Reshaping a helical minibinder for a CinA domain

The starting design is an 81-residue minibinder with three helices, two of which lie against its target, the CinA C-terminal domain-containing protein from a Flavobacteriales bacterium.

Target sequence: MHLLHNLLLKHSSTLAVAESFTSGLLSSKISSVSGSSSYFKGGLVVYQNSIKSDVLSVPMSIIMEKTEVSYEVAKEMAVNTLNKFNSDYSISTTGYAGPNGGNKNCPIGTFFIAVACRRESVSKKFFFKGNRSEITNYAVEQAILFLFNYIKNKK

Starting binder: QSRLERRLQRAFDEAMAAIRRAREEHAGDEEDEDEHEAQLNRLILLGLMRLDQIFDESGDDYDDEAIELLERNMNRISALQ

Here is the predicted structure of the unmutated complex.
């Protein structure tokens, strides 16, 4: 986490997050660094699909068409979080950590991470075979790394 | 090369060696492919978490070379997935 912490401080940039299956673990990792309150605006755990719609304004039609574990829902979560918190960057996480859930196209261990800034958003699909805790911890590490690489390569 | 850079490189080398060793041991055994994949994924996760921990322990006192080394090696380990 210090890698992303230092980059956000250097750029004087703010961050907000929206979490589904990571259930606050991403927010906890971010806030574990002393001084993170200078850039971390906060986050939301939008665990159920109705909460993704009611709180983050993710269209239920997209959730029904693509499912909540999709490129499109991750992107909507990130964009709407950015706007809701008025942050410079946002991260979203949605996925199937198991032991239940998943489907043939998105088995347990499938998740999406999206990052957004004011001009664009990017969503990426990941797969990690493991138990619920392992999938969740891997997603947190990848979300932090994904935003770091996004900011560093943005030029 | 700084002390931090040497620690990061050593931890990376250890993670890669553990992953390589697990792959070699499985190459002669076609049973339990799901368990082998889970073992590899655990080693990948441990490698990423160890590199992050080493960098966190250094605090804010590091240079651009350590940042680039950490970034490169975390991306390399992630790509094994």
């Amino acid at each position: 986490m210090h890698l992303l912490h230092n980059l956000l401080l250097k750029h004087s940039s703010t961050l907000a997050v929206a979490e589904s299956f990571t259930s606050g673990l991403l927010s906890s990792k971010i806030s574990s660094v002393s001084g993170s309150s200078s850039y971390f605006k906060g986050g939301l755990v939008v665990y159920q699909n109705s909460i993704k719609s009611d709180v983050l304004s993710v269209p239920m039609s997209i959730i029904m068409e693509k499912t909540e574990v999709s490129y499109e829902v991750a992107k909507e979560m990130a964009v709407n979080t950015l706007n809701k918190f008025n942050s410079d960057y946002s991260i979203s996480t949605t996925g199937y950590a198991g032991p239940n859930g998943g489907n043939k196209n998105c088995p347990i261990g499938t998740f999406f991470i999206a990052v957004a800034c004011r001009r664009e958003s990017v969503s990426k699909k990941f797969f990690f075979k493991g138990n619920r805790s392992e999938i969740t911890n891997y997603a947190v590490e990848q979300a932090i790394l994904f935003l770091f690489n996004y900011i560093k390569n943005k030029k | 090369q700084s002390r931090l850079e040497r620690r990061l490189q050593r931890a990376f080398d250890e993670a890669m060696a553990a992953i390589r060793r697990a792959r070699e041991e499985h190459a002669g055994d076609e049973e339990d492919e799901d368990e082998h994949e889970a073992q590899l994924n655990r080693l990948i996760l441990l490698g990423l978490m160890r590199l992050d921990q080493i960098f966190d322990e250094s605090g804010d006192d590091y240079d651009d070379e350590a940042i680039e080394l950490l970034e490169r090696n975390m991306n390399r380990i992630s790509a094994l997935q």

On the binder's second helix, D34 and R42 form salt bridges with target K129 and E134, while L45 and L48 rest on target Y138. Further along, binder D52 sits between target K29 and E141. The third helix covers target L3, L145 and F148, and the binder's last residue, Q81, hydrogen-bonds to the backbone of target F127.

All structures and outcomes here are model predictions, so experiments could tell a different story. Each mutant is built from, and compared with, the template, meaning the best design so far. Substitutions are always in the binder.

1. Problem: Suppose E5G, I67E and S78A were present. Would this become a poorer binder? Solution: No, a better one is predicted. E67 keeps isoleucine's contact with target L3, and its carboxylate adds a hydrogen bond to target N6, which binder Y62 stops packing against. A78 gives up serine's hydrogen bond to target Q142, and position 5 makes no lasting target contact. The new bond may help, though no substitution is tested alone. All three enter the template.

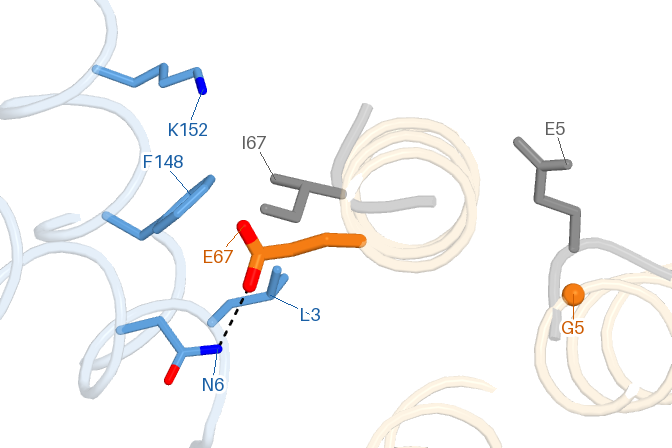
I67E and E5G with target L3, N6, F148 and K152; old side chains are gray, new ones orange and target residues blue. Throughout, dashed lines are the polar contacts of just the one model drawn; some don't hold up in repeat predictions, and the text doesn't count them.

2. Problem: Is the binder improved by D52S, E67I and Q81N? Solution: It appears not; predicted binding worsens. S52 loses the salt bridge to target K29, and I67 cannot hydrogen-bond to target N6. The shorter N81 still holds the backbone of target F127 but leans on target F128 in place of Y138. Any of these could contribute, and the template stays.

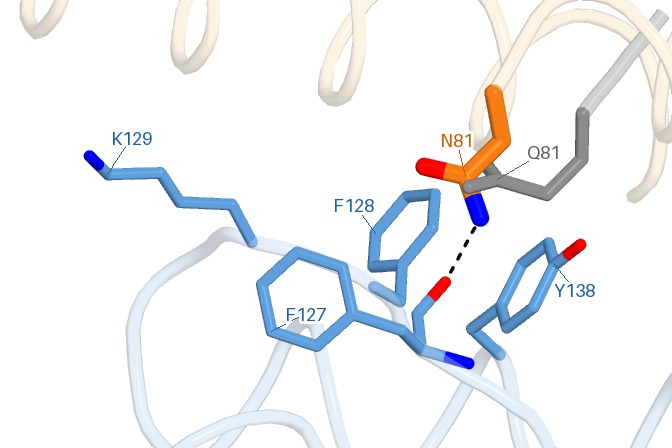
Q81N beside target F127, F128, K129 and Y138.

3. Problem: True or false: E37W with L45Y would boost affinity. Solution: False; predicted affinity drops sharply. The mutant cannot be placed reliably on the target. In the template, E37 lies against target K129, and L45 nestles among target E134, N137 and Y138. Large aromatic rings may crowd these sites, and neither is kept.

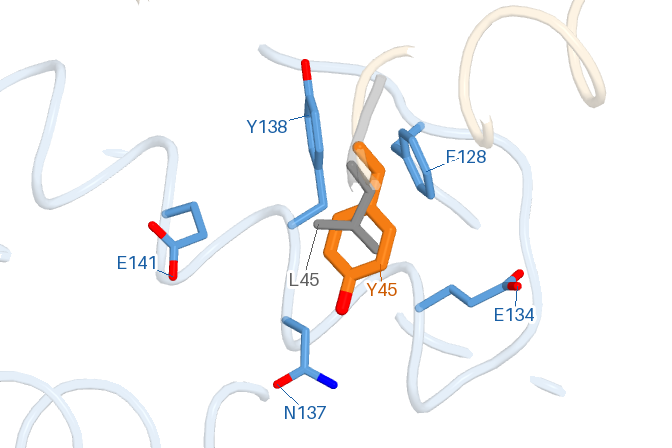
L45Y among target F128, E134, N137, Y138 and E141.

4. Problem: Is D52S worth making on its own? Solution: Not for binding; essentially no change is expected. Serine keeps the hydrogen bond to the backbone of target M1. It loses the attraction to target K29 but also escapes the like charge of target E141, and these effects may cancel. The template keeps D52, and mutant 2's decline more likely involves E67I or Q81N.

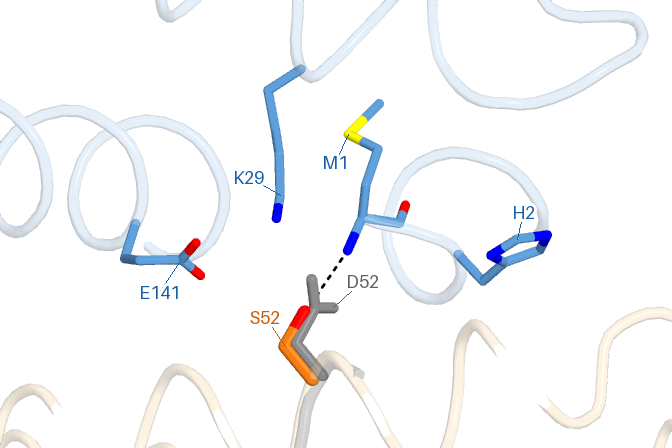
D52S near target M1, H2, K29 and E141.

5. Problem: Suppose Q81F were present. Would binding suffer? Solution: Yes, a far poorer binder is predicted. No dependable bound arrangement emerges. Q81 hydrogen-bonds to the backbone of target F127 and rests on target Y138. Phenylalanine is bulkier and has no polar group in its side chain, which suggests that this site prefers something slim and polar despite its aromatic neighbors. Q81 stays.

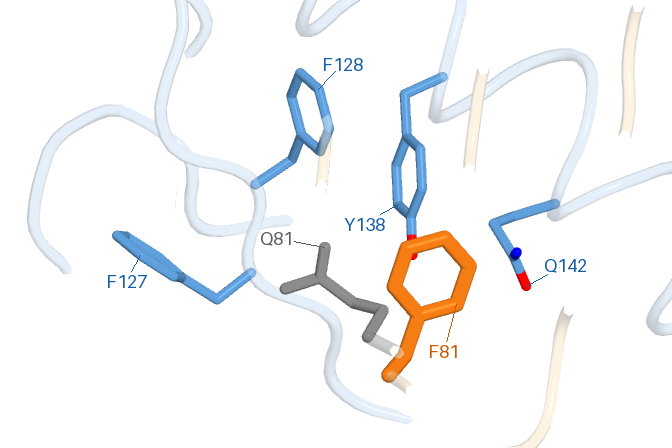
Q81F with target F127, F128, Y138 and Q142.

6. Problem: Do D34S, N75A and A78G improve the binder? Solution: It appears not; computed binding is much worse. How this mutant docks is uncertain. D34 and A78 only graze the target in the template, but N75 has a hydrogen bond to target N149 that alanine cannot supply. Glycine may also loosen the third helix. The template is unchanged.

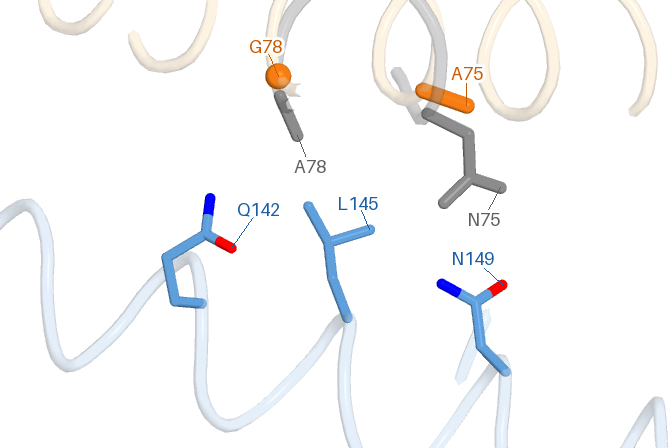
N75A and A78G facing target Q142, L145 and N149.

7. Problem: True or false: A27E, E67V and N75E would raise affinity. Solution: False; modelled affinity falls steeply. There is no trustworthy complex to inspect. Valine cannot reproduce E67's hydrogen bond to target N6, and it favors helices less. N75E alters the partner of target N149, while A27 has no regular target contact. The effects cannot be separated, and the set is dropped.

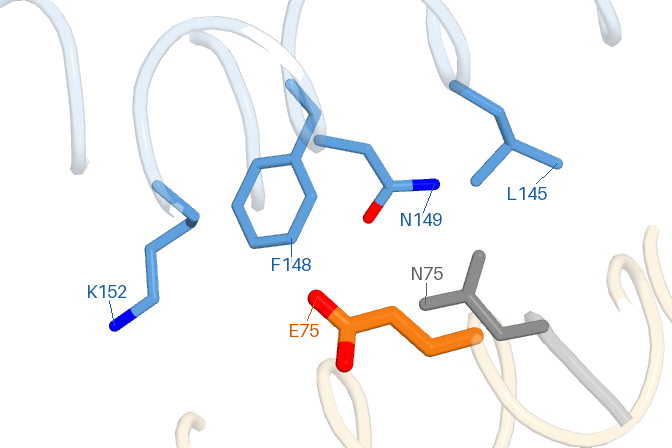
N75E near target L145, F148, N149 and K152.

8. Problem: Is Q53A worth a try? Solution: Probably, yes. A gain in binding is predicted. Neither residue makes sustained contact with the target, but nearby binder D56 gains a hydrogen bond to the backbone of target H2. Alanine favors helices and may steady this stretch, an indirect effect that the contacts cannot confirm. Q53A joins the template.

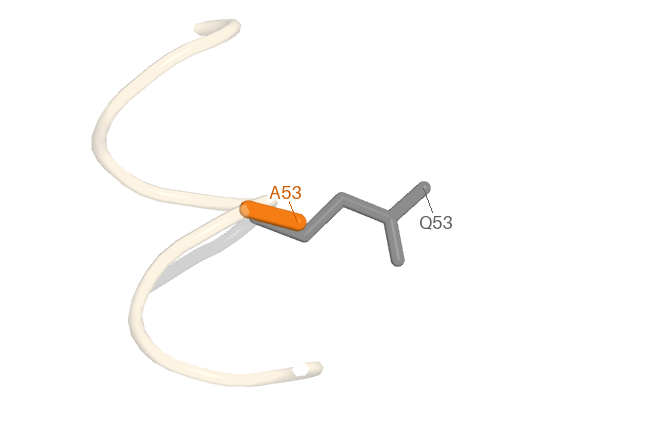
Q53A, with no target residue close enough to draw.

9. Problem: Suppose R42K, E67R and L70Y were present. Would the binder be poorer? Solution: Yes, poorer by prediction. K42 only brushes target E134, where arginine makes a salt bridge. R67 and Y70 both still touch target L3, but position 67 loses its hydrogen bond to target N6, which binder Y62 picks up. Binder M49 also leaves target E141. These losses may outweigh the gains, and the template stands.

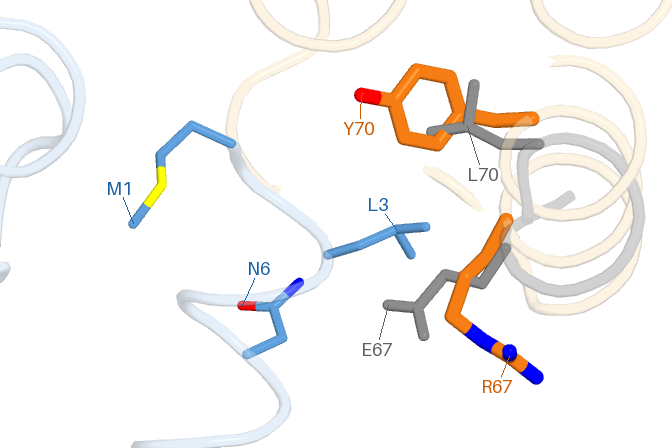
E67R and L70Y around target M1, L3 and N6.

10. Problem: Is the binder improved by H36T, D52R and E71V? Solution: It appears so, with a large predicted gain. Where aspartate faces a like charge, R52 forms a salt bridge with target E141. Its long side chain also lies against target M1 and I144, though its charge is near that of target K29. V71 surrenders a salt bridge to target K152 but stays on target L3 and F148, a nonpolar patch that suits valine. T36 stays clear of the target, and binder E67 lets go of target N6. The charge reversal is an appealing explanation, but it is not isolated. All three are carried forward.

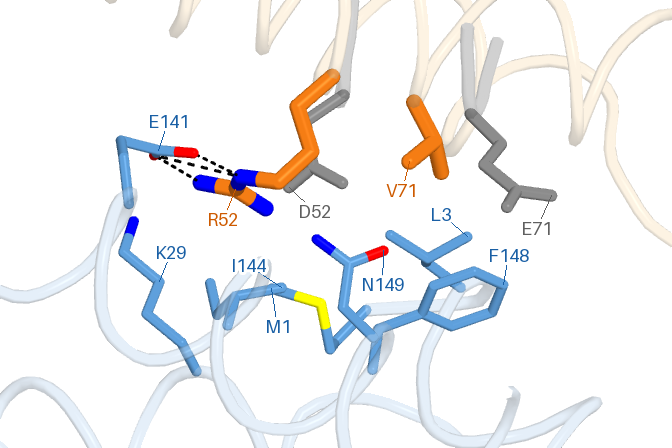
D52R and E71V with target M1, L3, K29, E141, I144 and F148.

11. Problem: True or false: D34E, I44M and M49P would boost affinity. Solution: False; a large fall is predicted. The mutant finds no convincing position on the target. M49 lies on target N137 and E141, and proline would both shorten that side chain and interrupt the helix's backbone hydrogen bonds. That makes it the leading suspect, although D34E could disturb the salt bridge to target K129. I44 hardly meets the target. None is retained.

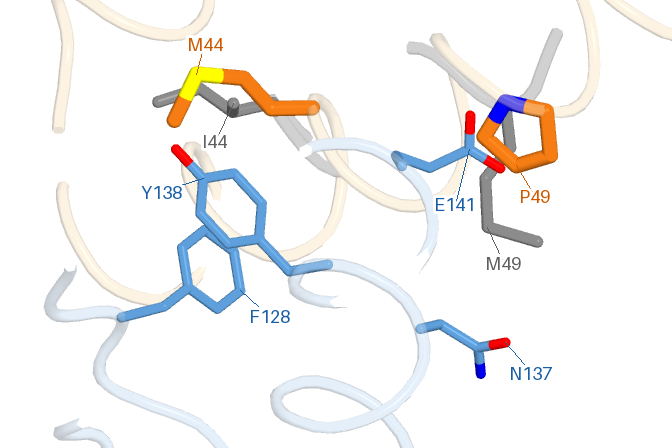
M49P and I44M, overlaid on the template's pose, near target F128, N137, Y138 and E141.

12. Problem: Are R42K, L45I and Y62Q worth making? Solution: Probably not; binding is predicted to fall. K42 touches target E134 but, as in mutant 9, forms no salt bridge. I45 keeps target N137 and Y138 while losing target F128 and E134, perhaps because it branches closer to the backbone than leucine. Q62 gains hydrogen bonds to target N6 and the M1 backbone, apparently too little to compensate. The template holds.

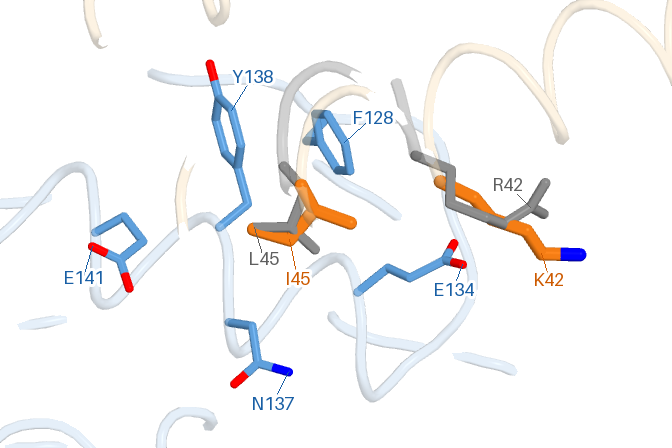
L45I and R42K against target F128, E134, N137, Y138 and E141.

13. Problem: Suppose R42N, E67R and L70Y were present. Would binding be poorer? Solution: Yes, much poorer in the model. The bound geometry is unresolved. Neutral asparagine cannot replace R42's salt bridge to target E134. In the current template, E67 pairs with target K152, so arginine there would turn attraction into likely repulsion. Y70 also puts more bulk beside target L3. All three are left behind.

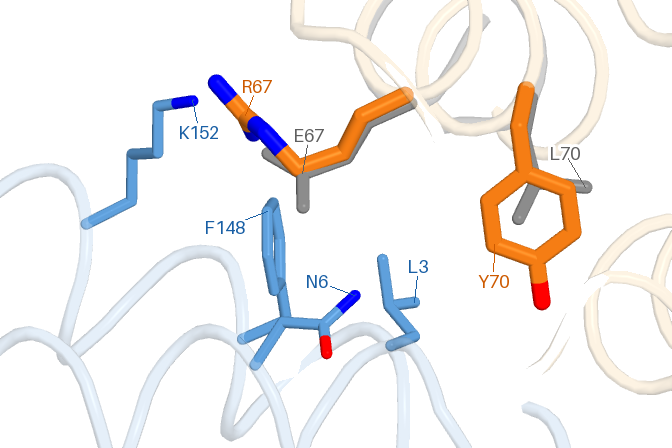
E67R and L70Y, overlaid on the template's pose, with target L3, N6, F148 and K152.

14. Problem: Do A38I and N75E improve the binder? Solution: It appears so; predicted binding strengthens. I38 reaches target K129, as alanine does not, offering a nonpolar surface to lysine's hydrocarbon stem. The longer E75 hydrogen-bonds to target N149, which N75 only skims in this template. Either could help, despite a lost hydrogen bond between binder Q81 and target Y138. Both enter the template, so N75E, also part of mutant 7, is not harmful in every setting.

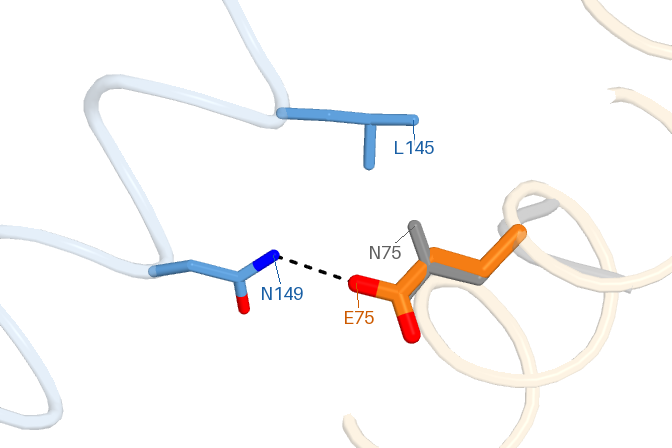
N75E beside target L145 and N149.

15. Problem: True or false: D34Y, E37I and V71N would increase affinity. Solution: False; computed affinity is far lower. No credible docking is found. D34 and E37 both form salt bridges with target K129, and this mutant removes both charges. It also sets a polar amide against target L3 and F148. Either mismatch could explain the result, and the template is kept.

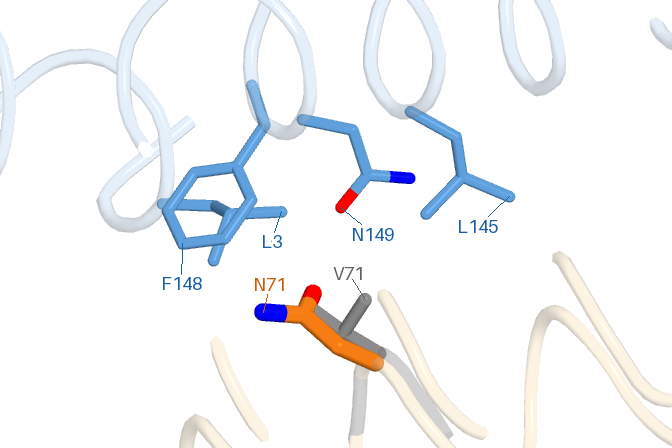
V71N, overlaid on the template's pose, near target L3, L145, F148 and N149.

16. Problem: Is I77L worth making? Solution: Not for binding; the prediction is about level. Position 77, on the third helix, has no persistent target contact with either side chain. Exchanging similar nonpolar residues there plausibly leaves the interface alone. I77 remains.

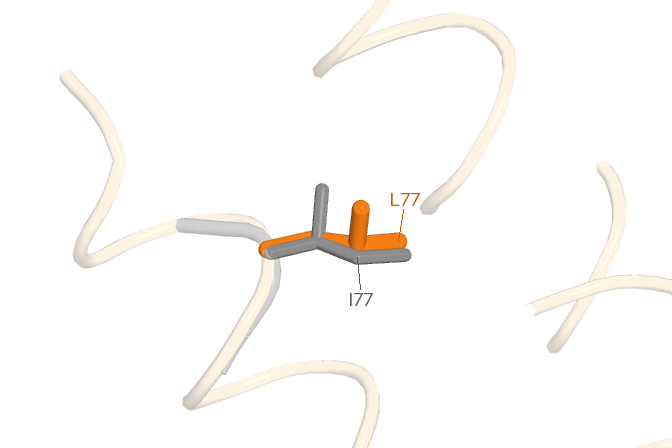
I77L, with no target residue within drawing range.

17. Problem: Suppose E67N were present. Would this be a poorer binder? Solution: Yes, a much poorer one is predicted. Shorter and uncharged, N67 keeps target L3 but loses both the contact with target F148 and the salt bridge to target K152. Elsewhere, binder R52 slips off target M1, and binder D56 loses a backbone hydrogen bond to target H2. This lone substitution suggests that glutamate's reach and charge matter here. E67 stays.

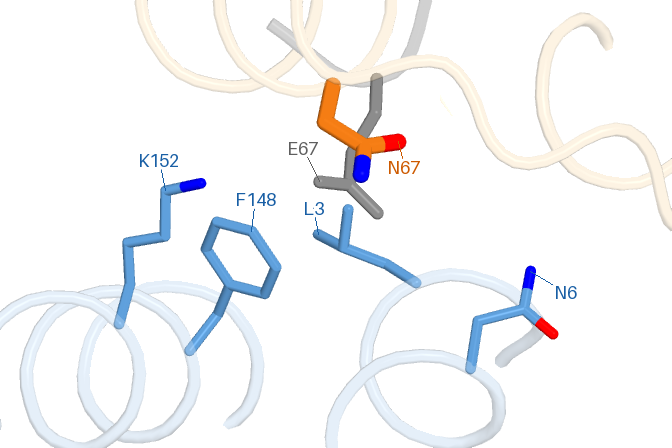
E67N with target L3, N6, F148 and K152.

18. Problem: Is the binder improved by L46Q? Solution: It appears not; predicted binding is about the same. Unlike its neighbor L45, position 46 does not engage the target with either residue, which may explain why a polar side chain is tolerated. Binder D56 loses a backbone hydrogen bond to target H2 without evident cost. The template keeps L46.

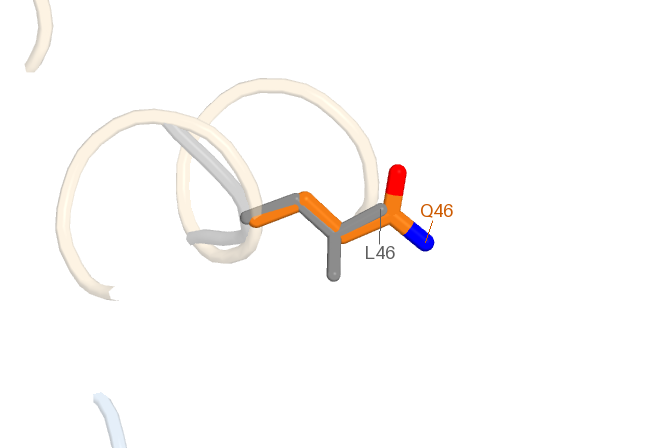
L46Q, with no target residue near enough to show.

The best design overall is mutant 14, which carries E5G, H36T, A38I, D52R, Q53A, I67E, E71V, N75E and S78A. It is predicted to bind far better than the starting design, with a confidently modelled interface.

Final binder: QSRLGRRLQRAFDEAMAAIRRAREEHAGDEEDEDETEIQLNRLILLGLMRLRAIFDESGDDYDDEAEELLVRNMERIAALQ

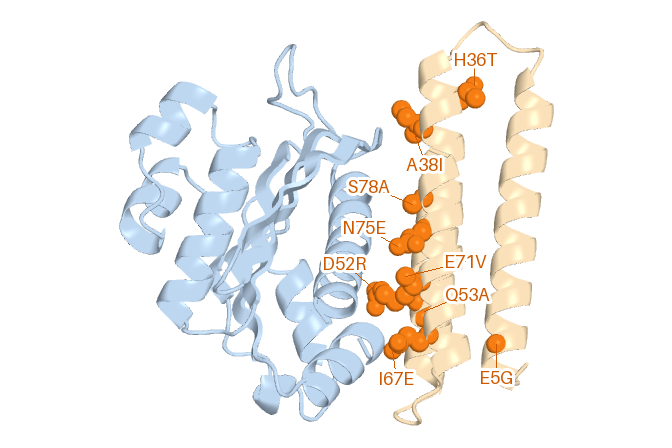
The whole final complex, with the target pale blue, the binder pale orange and side chains that differ from the start as orange spheres.

What does this target want? The predictions favor a nonpolar interface with well-matched charges along it. On the binder's second helix, that means acidic residues at 34 and 37 for target K129, with isoleucine at 38 alongside, and arginines at 42 and 52 for target E134 and E141. Between them, binder L45 and L48 cover target Y138, and binder M49 lies on target N137 and E141. Binder F55 and D56 hold the start of the target chain.

On the third helix, the predictions favor nonpolar L70, V71 and M74 over target L3, F148 and L145, flanked by glutamates at 67 and 75 for target K152 and N149. Glutamine at binder position 81 meets the backbone of target F127.

The clearest things to avoid, each tested alone, are asparagine at 67 and phenylalanine at 81. Mutants with combined substitutions also argue, less directly, against replacing R42, reshaping L45, putting proline in the second helix or stripping away the acids that face target K129.